# Varying a minibinder against an Oxalobacteraceae SmpA/OmlA lipoprotein

The surface covered by this binder consisted of a set of β-strands, their adjoining loops and a small piece of helix, with exposed hydrophobic side chains lying among charged ones. It belonged to the lipoprotein SmpA/OmlA domain-containing protein from Oxalobacteraceae.

Target sequence: MKMPAKMTVLILSAGLAACSTLFPPPVNVGDPESELLTKRGQPTQRYQDGKDHLLEYALGPWGQKTFMARVGPDGKVISFEQVLTTQKFATIKVGETNKDGVLKTIGGPSETSYLPLRDLEVWSYPYKEAGVWNSIMHVHFDKAGIVRQMLNGPDMRFDPDLRFPFGMMR

Starting minibinder, 67 residues: GYEGLSDEELIRVFYRQLKRERGIEGMTHNEIAKYVYKKYREARKHSLKPISYSKAFLDVDEMLERE

Co-folded model of the target and the binder:
């Protein structure tokens, strides 16, 4: 029976192909930057951090994931890690870290705002807090560009009571 | 109406209405911001570019810090 054997092979082949397309190749320490670009495409932003340079990969439709590649002076990947995490936010020092320092730590914000009564610029970073809660970290800068406040709040885009479809829900 | 107010001004109007008419004692920051944002979105239901909840949350925080 030719059809059952071919169907079994096709099912197995489709399963293997589906697994391959769902799990892109890992970025490995020691990869040349050209291979990183092949694996992940053009970065969202680039930064220079001493002798290293950083490639930001802002991912996902909800803006909750950003990967940062660190590439050494030899042109090879030193690290590739998710930076929208409680651990990374905790490295930002209120009263000391400036805008450049924040960009190099957690990347660019999903949204910027201005608070005129306090004269603060705010950078907002959606993330999965402890891997489960939809949260936003709000980084406030004074007029000198120094972090003044870190404010954690909920990401209410995921609250069904606050969904206001654009022009369609009356 | 509210047509002459900026989005931020309208958030502040609803914050002050809530504080005046019901008080805010015992409400969390998120509870206040959620109430105010719902009022804002009802008032601007036809807007093509409403402010985000995050912006309203920050505006409410700013008002709480200044009181």
């Amino acid at each position: 029976m030719k059809m059952p054997a071919k169907m079994t092979v096709l099912i197995l082949s489709a399963g293997l192909a589906a697994c391959s397309t769902l799990f892109p190749p890992p970025v490995n320490v020691g990869d040349p930057e050209s291979e990183l670009l092949t694996k992940r495409g053009q970065p969202t932003q680039r930064y220079q951090d001493g002798k290293d340079h950083l490639l930001e990969y802002a991912l996902g439709p909800w803006g909750q994931k950003t990967f940062m590649a660190r590439v050494g002076p030899d042109g090879k990947v030193i690290s590739f890690e998710q930076v929208l995490t409680t651990q990374k936010f905790a490295t930002i020092k209120v009263g000391e870290t400036n805008k450049d320092g924040v960009l190099k730590t957690i990347g660019g914000p999903s949204e910027t705002s201005y608070l005129p009564l306090r004269d603060l610029e705010v950078w907002s970073y959606p993330y999965k807090e402890a891997g489960v809660w939809n949260s936003i970290m709000h980084v406030h800068f004074d007029k000198a560009g120094i972090v003044r406040q870190m404010l954690n709040g909920p990401d209410m885009r995921f609250d069904p009571d606050l969904r206001f479809p654009f022009g369609m829900m009356r | 109406g509210y047509e002459g107010l900026s989005d931020e001004e309208l958030i502040r109007v609803f914050y002050r209405q809530l504080k005046r008419e019901r008080g805010i004692e015992g409400m969390t920051h998120n509870e206040i911001a959620k109430y105010v944002y719902k009022k804002y979105r009802e008032a601007r239901k036809h807007s093509l570019k409403p402010i985000s909840y995050s912006k309203a949350f920050l505006d409410v925080d700013e008002m709480l810090e200044r009181e």

In the starting design, helix 2 of the binder lay against the target stretch from P154 to F164. Helix 3 crossed the strands and reached the target loop carrying L117 and R118. Each trial made one substitution in the running best and was compared with it. All structures and binding effects here were computed, and would need experiments to confirm them.

## Trial 1: K34W

K34W was predicted to destabilize the complex greatly. In helix 2, the lysine had formed salt bridges with target D159 and D161. Tryptophan still lay against target M156 and L162 but lost those bridges, while binder Y37 and Y53 lost contact with target F164 and L162, respectively. A bulky ring probably suited this acidic patch poorly, and K34 stayed.

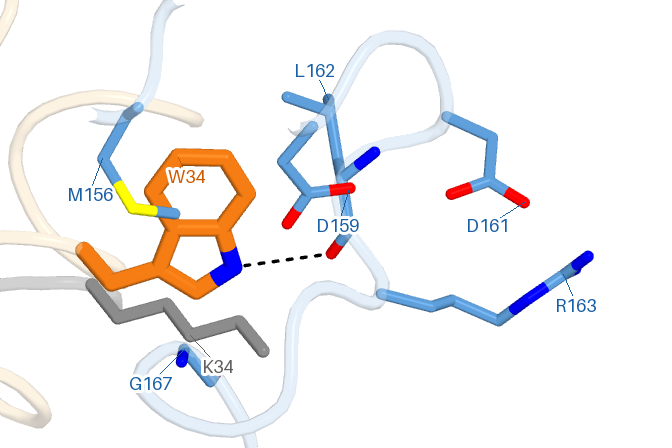
K34W, with the old side chain in gray, the new one in orange and target residues, including D159, D161 and L162, in blue. In every panel, a dashed line is a polar contact in that particular model; a bond that most other predictions lack is treated as absent in the text.

## Trial 2: E62D

Relative to the running best, E62D made the modelled interaction stronger. The helix 3 glutamate had rested against target L115, L117 and R118, hydrogen bonding to the backbone of the latter two. Aspartate traded these contacts for a salt bridge with R118, perhaps because its shorter side chain placed the charge better. Binder K55 also gained a hydrogen bond to the target Y114 backbone, although binder Y37 lost target F164. E62D was carried forward.

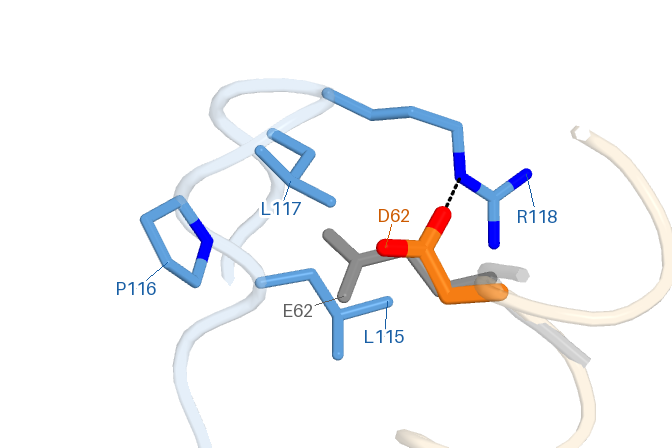
E62D beside target L115, P116, L117 and R118.

## Trial 3: R66S

For predicted binding, R66S was inconsequential. At the end of helix 3, serine still touched target L117 but lacked arginine's hydrogen bond to its backbone. Binder K55 lost its bond to target Y114, while new contacts from binder D61, D62 and M63 may have compensated. R66 was retained.

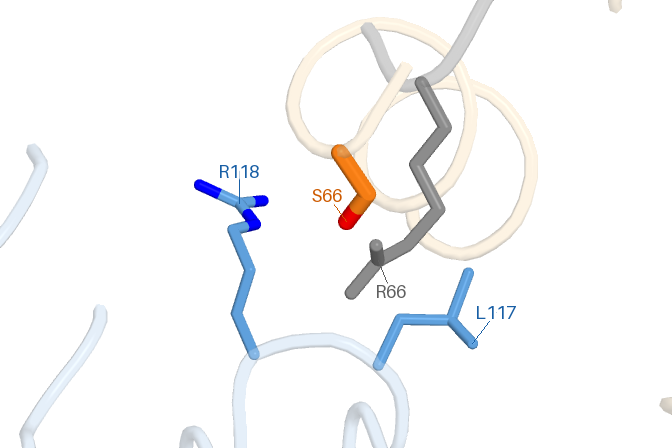
R66S beside target L117 and R118.

## Trial 4: E8F

Computed affinity following E8F turned out higher. The glutamate in helix 1 had made no lasting contact, whereas phenylalanine settled against target P116 and L117. Covering these nonpolar loop residues with an aromatic ring plausibly explained the gain, along with a new hydrogen bond from binder D62 to the target R118 backbone. E8F joined E62D in the running best.

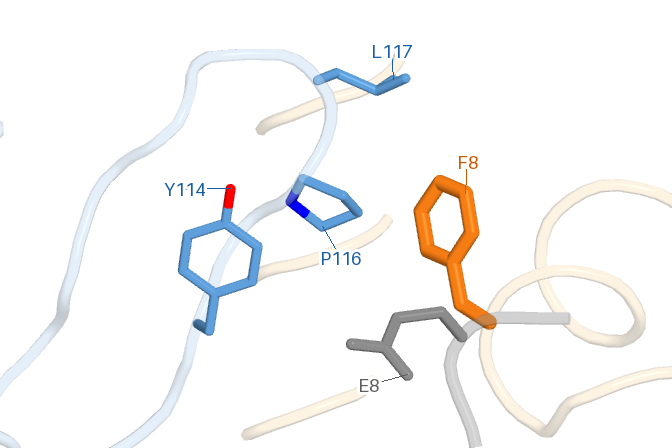
E8F with target Y114, P116 and L117.

## Trial 5: R66S

Tried again with F8 present, R66S left the modelled complex about as stable as before. Arginine had leaned on target L117 and R118, while serine reached only L117. Binder N30 and L58 also lost contact with target P154 and L115, respectively. The long side chain appeared dispensable in both backgrounds, but the substitution was not adopted.

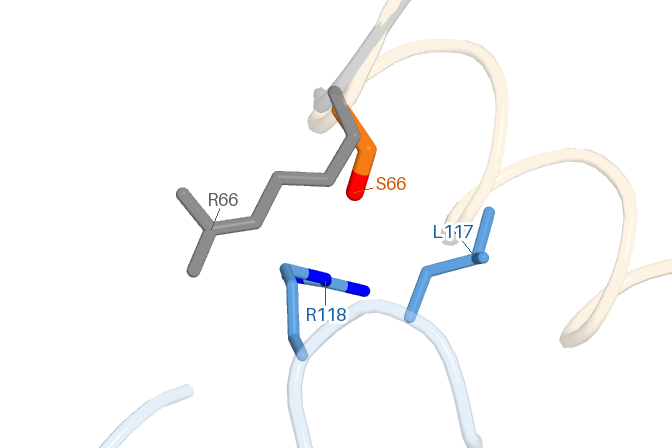
R66S near the target loop residues L117 and R118.

## Trial 6: D59Y

Compared with the running best, D59Y strengthened the predicted interaction. The helix 3 aspartate had only grazed target Y114, L115 and P116. Tyrosine packed against L115, which binder L58 ceased to touch. Binder K55 also rearranged, exchanging its earlier contacts for a salt bridge with target E111 and hydrogen bonds to target S113 and the T112 backbone. Both the ring and this polar network may have contributed. D59Y was kept.

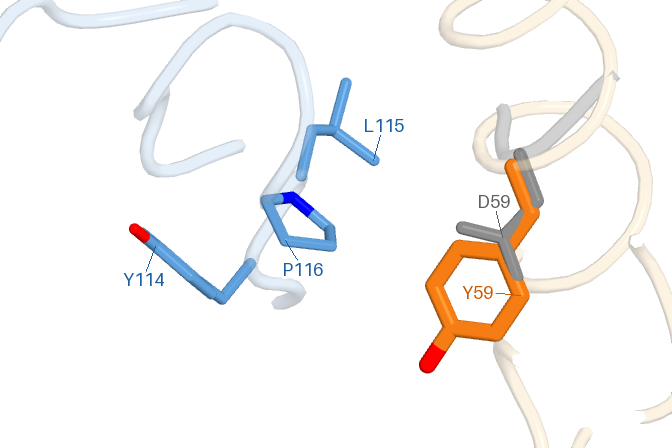
D59Y with target Y114, L115 and P116.

## Trial 7: L48K

L48K mattered little to computed binding. In the binder loop before helix 3, leucine had just brushed target R170, and lysine found no steady partner. With little to lose or gain there, the running best stood.

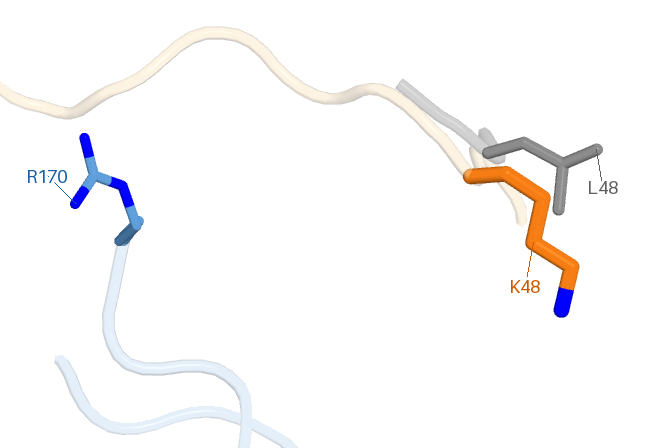
L48K and target R170.

## Trial 8: E65V

Predicted affinity after E65V was essentially unchanged. Near the end of helix 3, glutamate and valine both rested on target R118. The glutamate had formed no salt bridge there, which may explain why its charge was expendable. E65 remained.

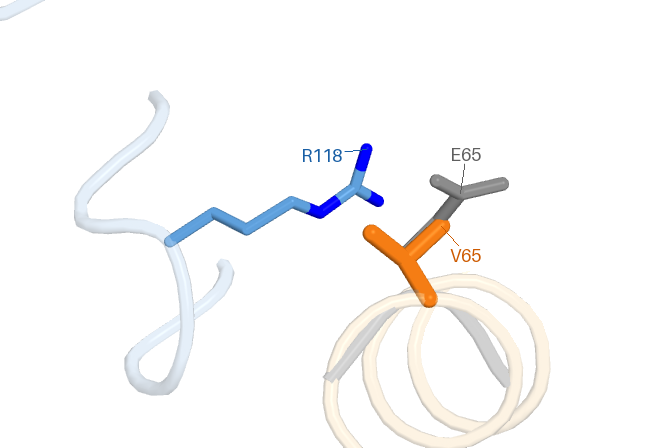
E65V beside target R118.

## Trial 9: E65Q

E65Q left the computed stability of the complex about the same. Glutamine preserved glutamate's length and its contact with target R118 while removing the charge. Acidic, neutral polar and branched nonpolar side chains had thus performed alike here, and E65 again stayed.

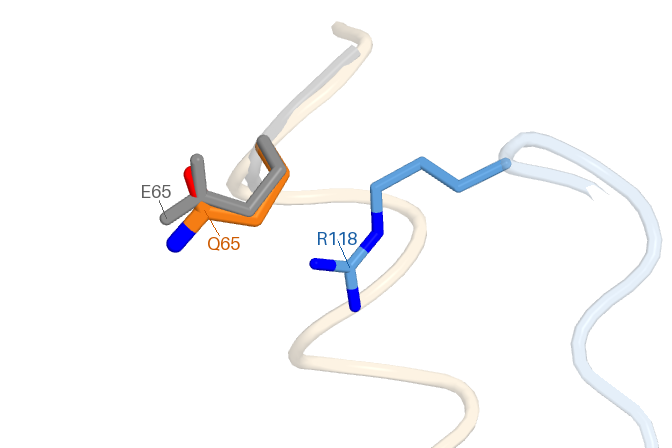
E65Q beside target R118.

## Trial 10: Y53S

Against the running best, Y53S made the modelled interaction neither stronger nor weaker. Early in helix 3, tyrosine had touched target M156 and L162. Serine kept only M156, which binder K34 no longer reached. The contacts did not explain why these losses cost so little. Y53 was retained.

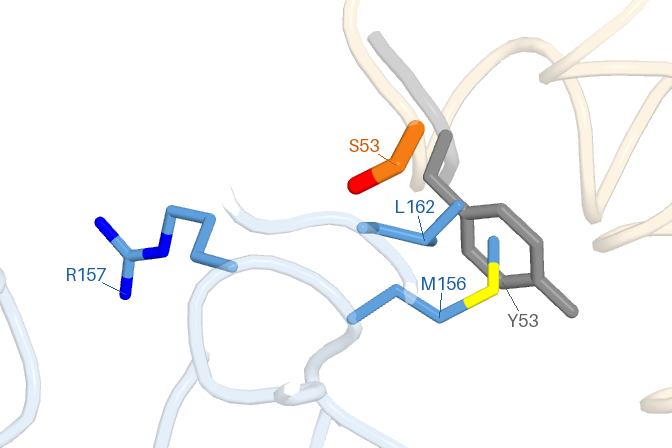
Y53S with target M156, R157 and L162.

## Trial 11: K49P

For binding, K49P was predicted to be neutral. Neither residue at this binder loop position engaged the target steadily, and proline's restricted backbone seemed to be tolerated. Binder R41 gained packing and a backbone hydrogen bond with target L162, without evident benefit. K49 stayed.

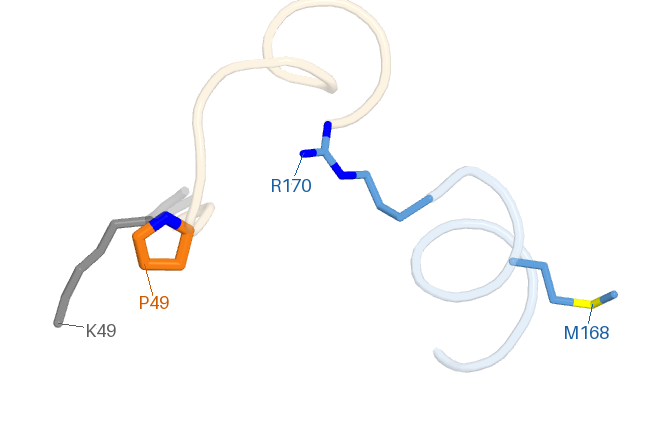
K49P with target M168 and R170.

## Trial 12: P50L

Modelled affinity following P50L came out much the same. The loop proline had made only glancing contact with target R170, and leucine made none that lasted. Binder R41 again picked up target L162, a reminder that added contacts need not improve a design. The running best kept P50.

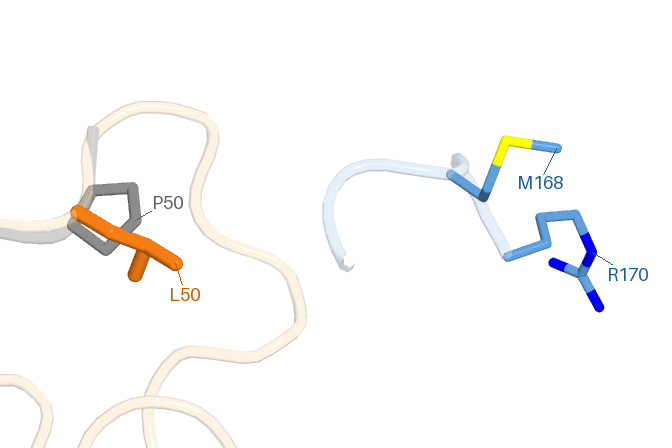
P50L with target M168 and R170.

## Trial 13: S54W

S54W destabilized the predicted complex. The small helix 3 serine had sat just within reach of target E111, I136 and H138. Tryptophan pressed against I136 and H138, but binder F57 lost its contacts with target H138 and G153. The large ring probably crowded a neighbor that was already well seated one helical turn away. S54 was retained.

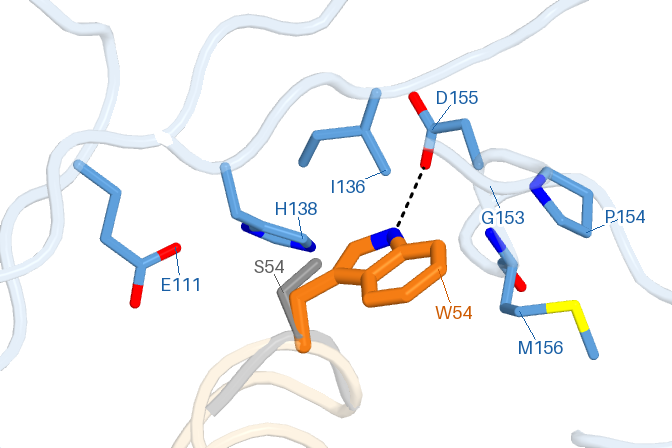
S54W among target residues including I136, H138, G153 and P154.

## Trial 14: Y59V

Relative to the running best, Y59V made the computed interaction far weaker. Valine scarcely reached target L115, where tyrosine had packed. Binder F8 also came away from target P116 and L117, and binder D62 lost a hydrogen bond to the L117 backbone. New contacts from binder D61 and D62 did not make up the difference. The tyrosine may therefore have supported the wider arrangement around this loop, and valine's low helix propensity could have added to the cost. Y59 stayed.

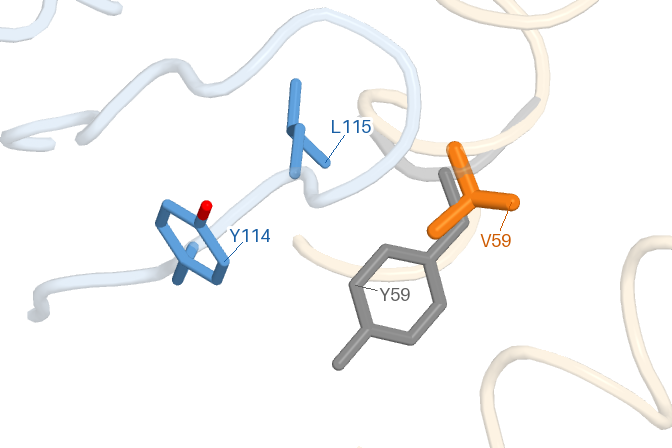
Y59V beside target Y114 and L115.

## Trial 15: D61S

D61S was of little consequence for modelled binding. The helix 3 aspartate had formed a salt bridge with target R118 and touched target L151. Serine offered only a hydrogen bond to R118, which perhaps sufficed because binder D62 still paired with that arginine. The substitution was not carried forward.

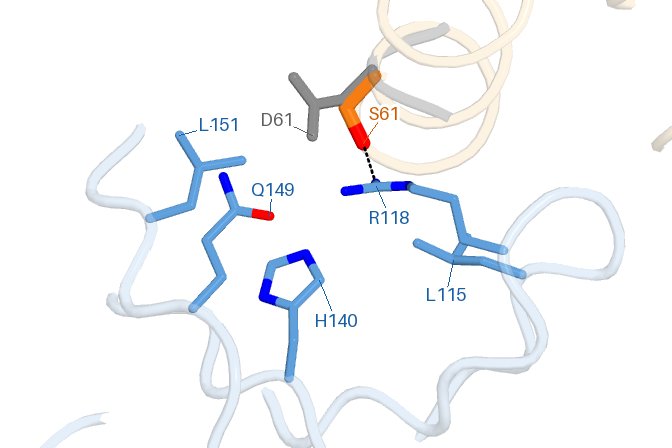
D61S with target residues including R118, Q149 and L151.

## Trial 16: K34H

Expected affinity with K34H turned out about level. Histidine replaced the lysine's salt bridges with hydrogen bonds to the same target residues, D159 and D161, and still touched target L162. Set beside the tryptophan result, this suggested that polar pairing with the aspartates mattered more than a full positive charge. K34 remained.

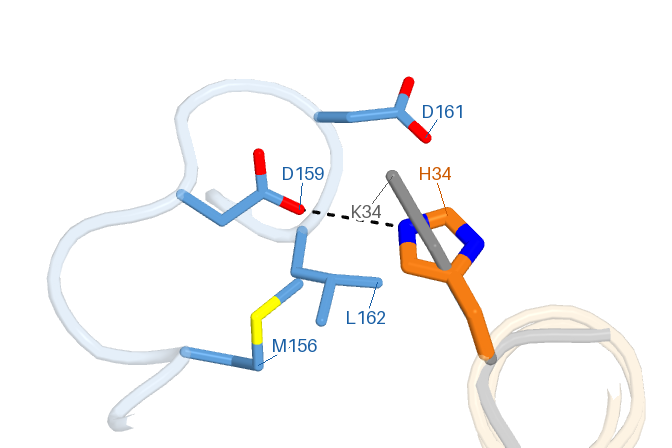
K34H with target M156, D159, D161 and L162.

## Trial 17: P50Y

P50Y left the predicted stability of the complex essentially unchanged. A marginal contact with target R170 gave way to an equally marginal one with target P165. Like leucine, tyrosine apparently found little to cover from this loop position, and it was not kept.

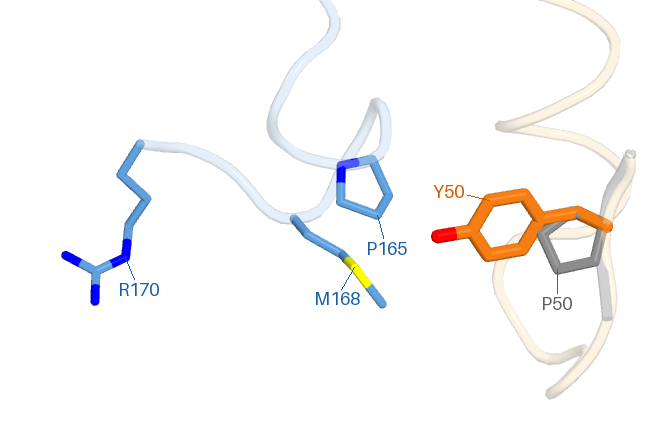
P50Y with target P165, M168 and R170.

## Trial 18: R41M

Next to the running best, R41M gave a computed interaction neither stronger nor weaker. The helix 2 arginine had lain against target F164, whereas methionine made no consistent contact. Binder Y37 still touched F164, which may have made the loss easy to absorb. R41 stayed.

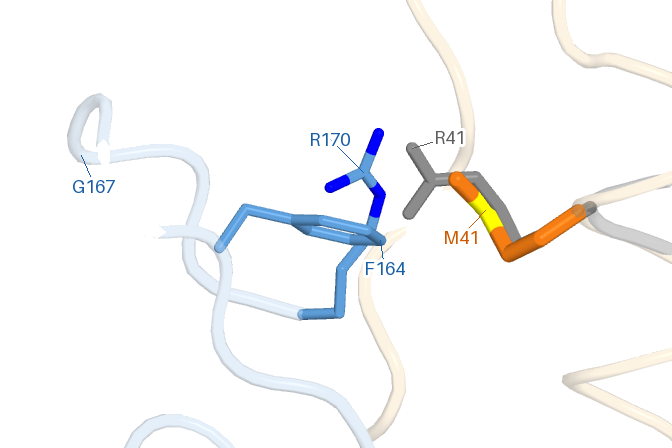
R41M with target F164, G167 and R170.

## Trial 19: K55R

For predicted binding, K55R made no appreciable difference. From helix 3, arginine reproduced lysine's salt bridge with target E111 and its hydrogen bonds to target S113 and the T112 backbone, adding some packing against S113. Either long, basic side chain seemed able to serve, and K55 was retained.

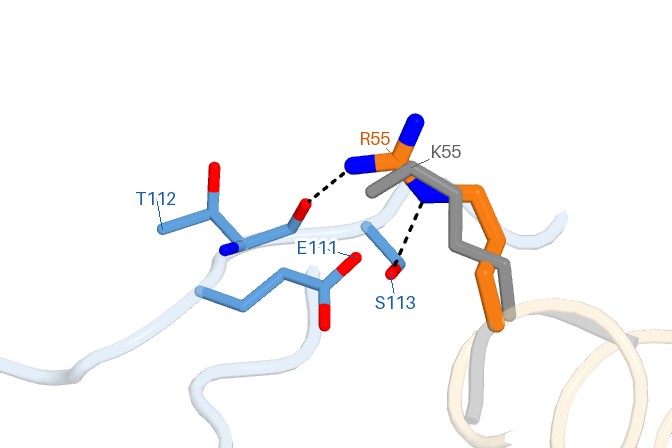
K55R with target E111, T112 and S113.

## The final design: E8F+D59Y+E62D

The best design overall carried E8F+D59Y+E62D. It was predicted to bind far better than the starting design, and its interface was modelled with confidence.

Final sequence: GYEGLSDFELIRVFYRQLKRERGIEGMTHNEIAKYVYKKYREARKHSLKPISYSKAFLYVDDMLERE

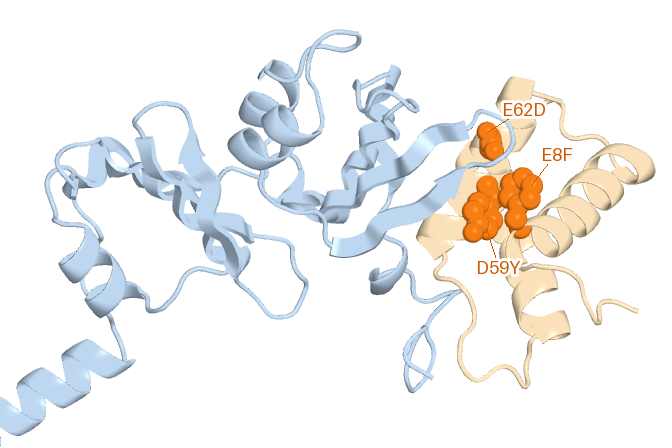
The final complex, with the target in pale blue, the binder in pale orange and the E8F+D59Y+E62D side chains as orange spheres.

## What this target wanted from a binder

The predictions favored close engagement of the target segment from L115 to R118, where every retained substitution acted. Aromatic side chains at binder positions 8 and 59 covered target L115, P116 and L117, while a short acidic side chain at binder position 62 paired with target R118.

Elsewhere, the models favored a hydrogen bond donor such as lysine or histidine at binder position 34, facing target D159 and D161, and accepted lysine or arginine at position 55, facing target E111. Binder F57 and L58 supplied hydrophobic contact with the strands, although neither was varied. Binder positions 41, 48, 49, 50, 53, 61, 65 and 66 tolerated the substitutions tried without gaining from them.

The changes to avoid, according to the predictions, were tryptophan at binder position 34, tryptophan in place of the small serine at 54, and valine in place of the aromatic ring at 59. Each also cost other binder residues their contacts, so the favored side chains were those that suited their own patch of target while leaving the main contacts around them in place.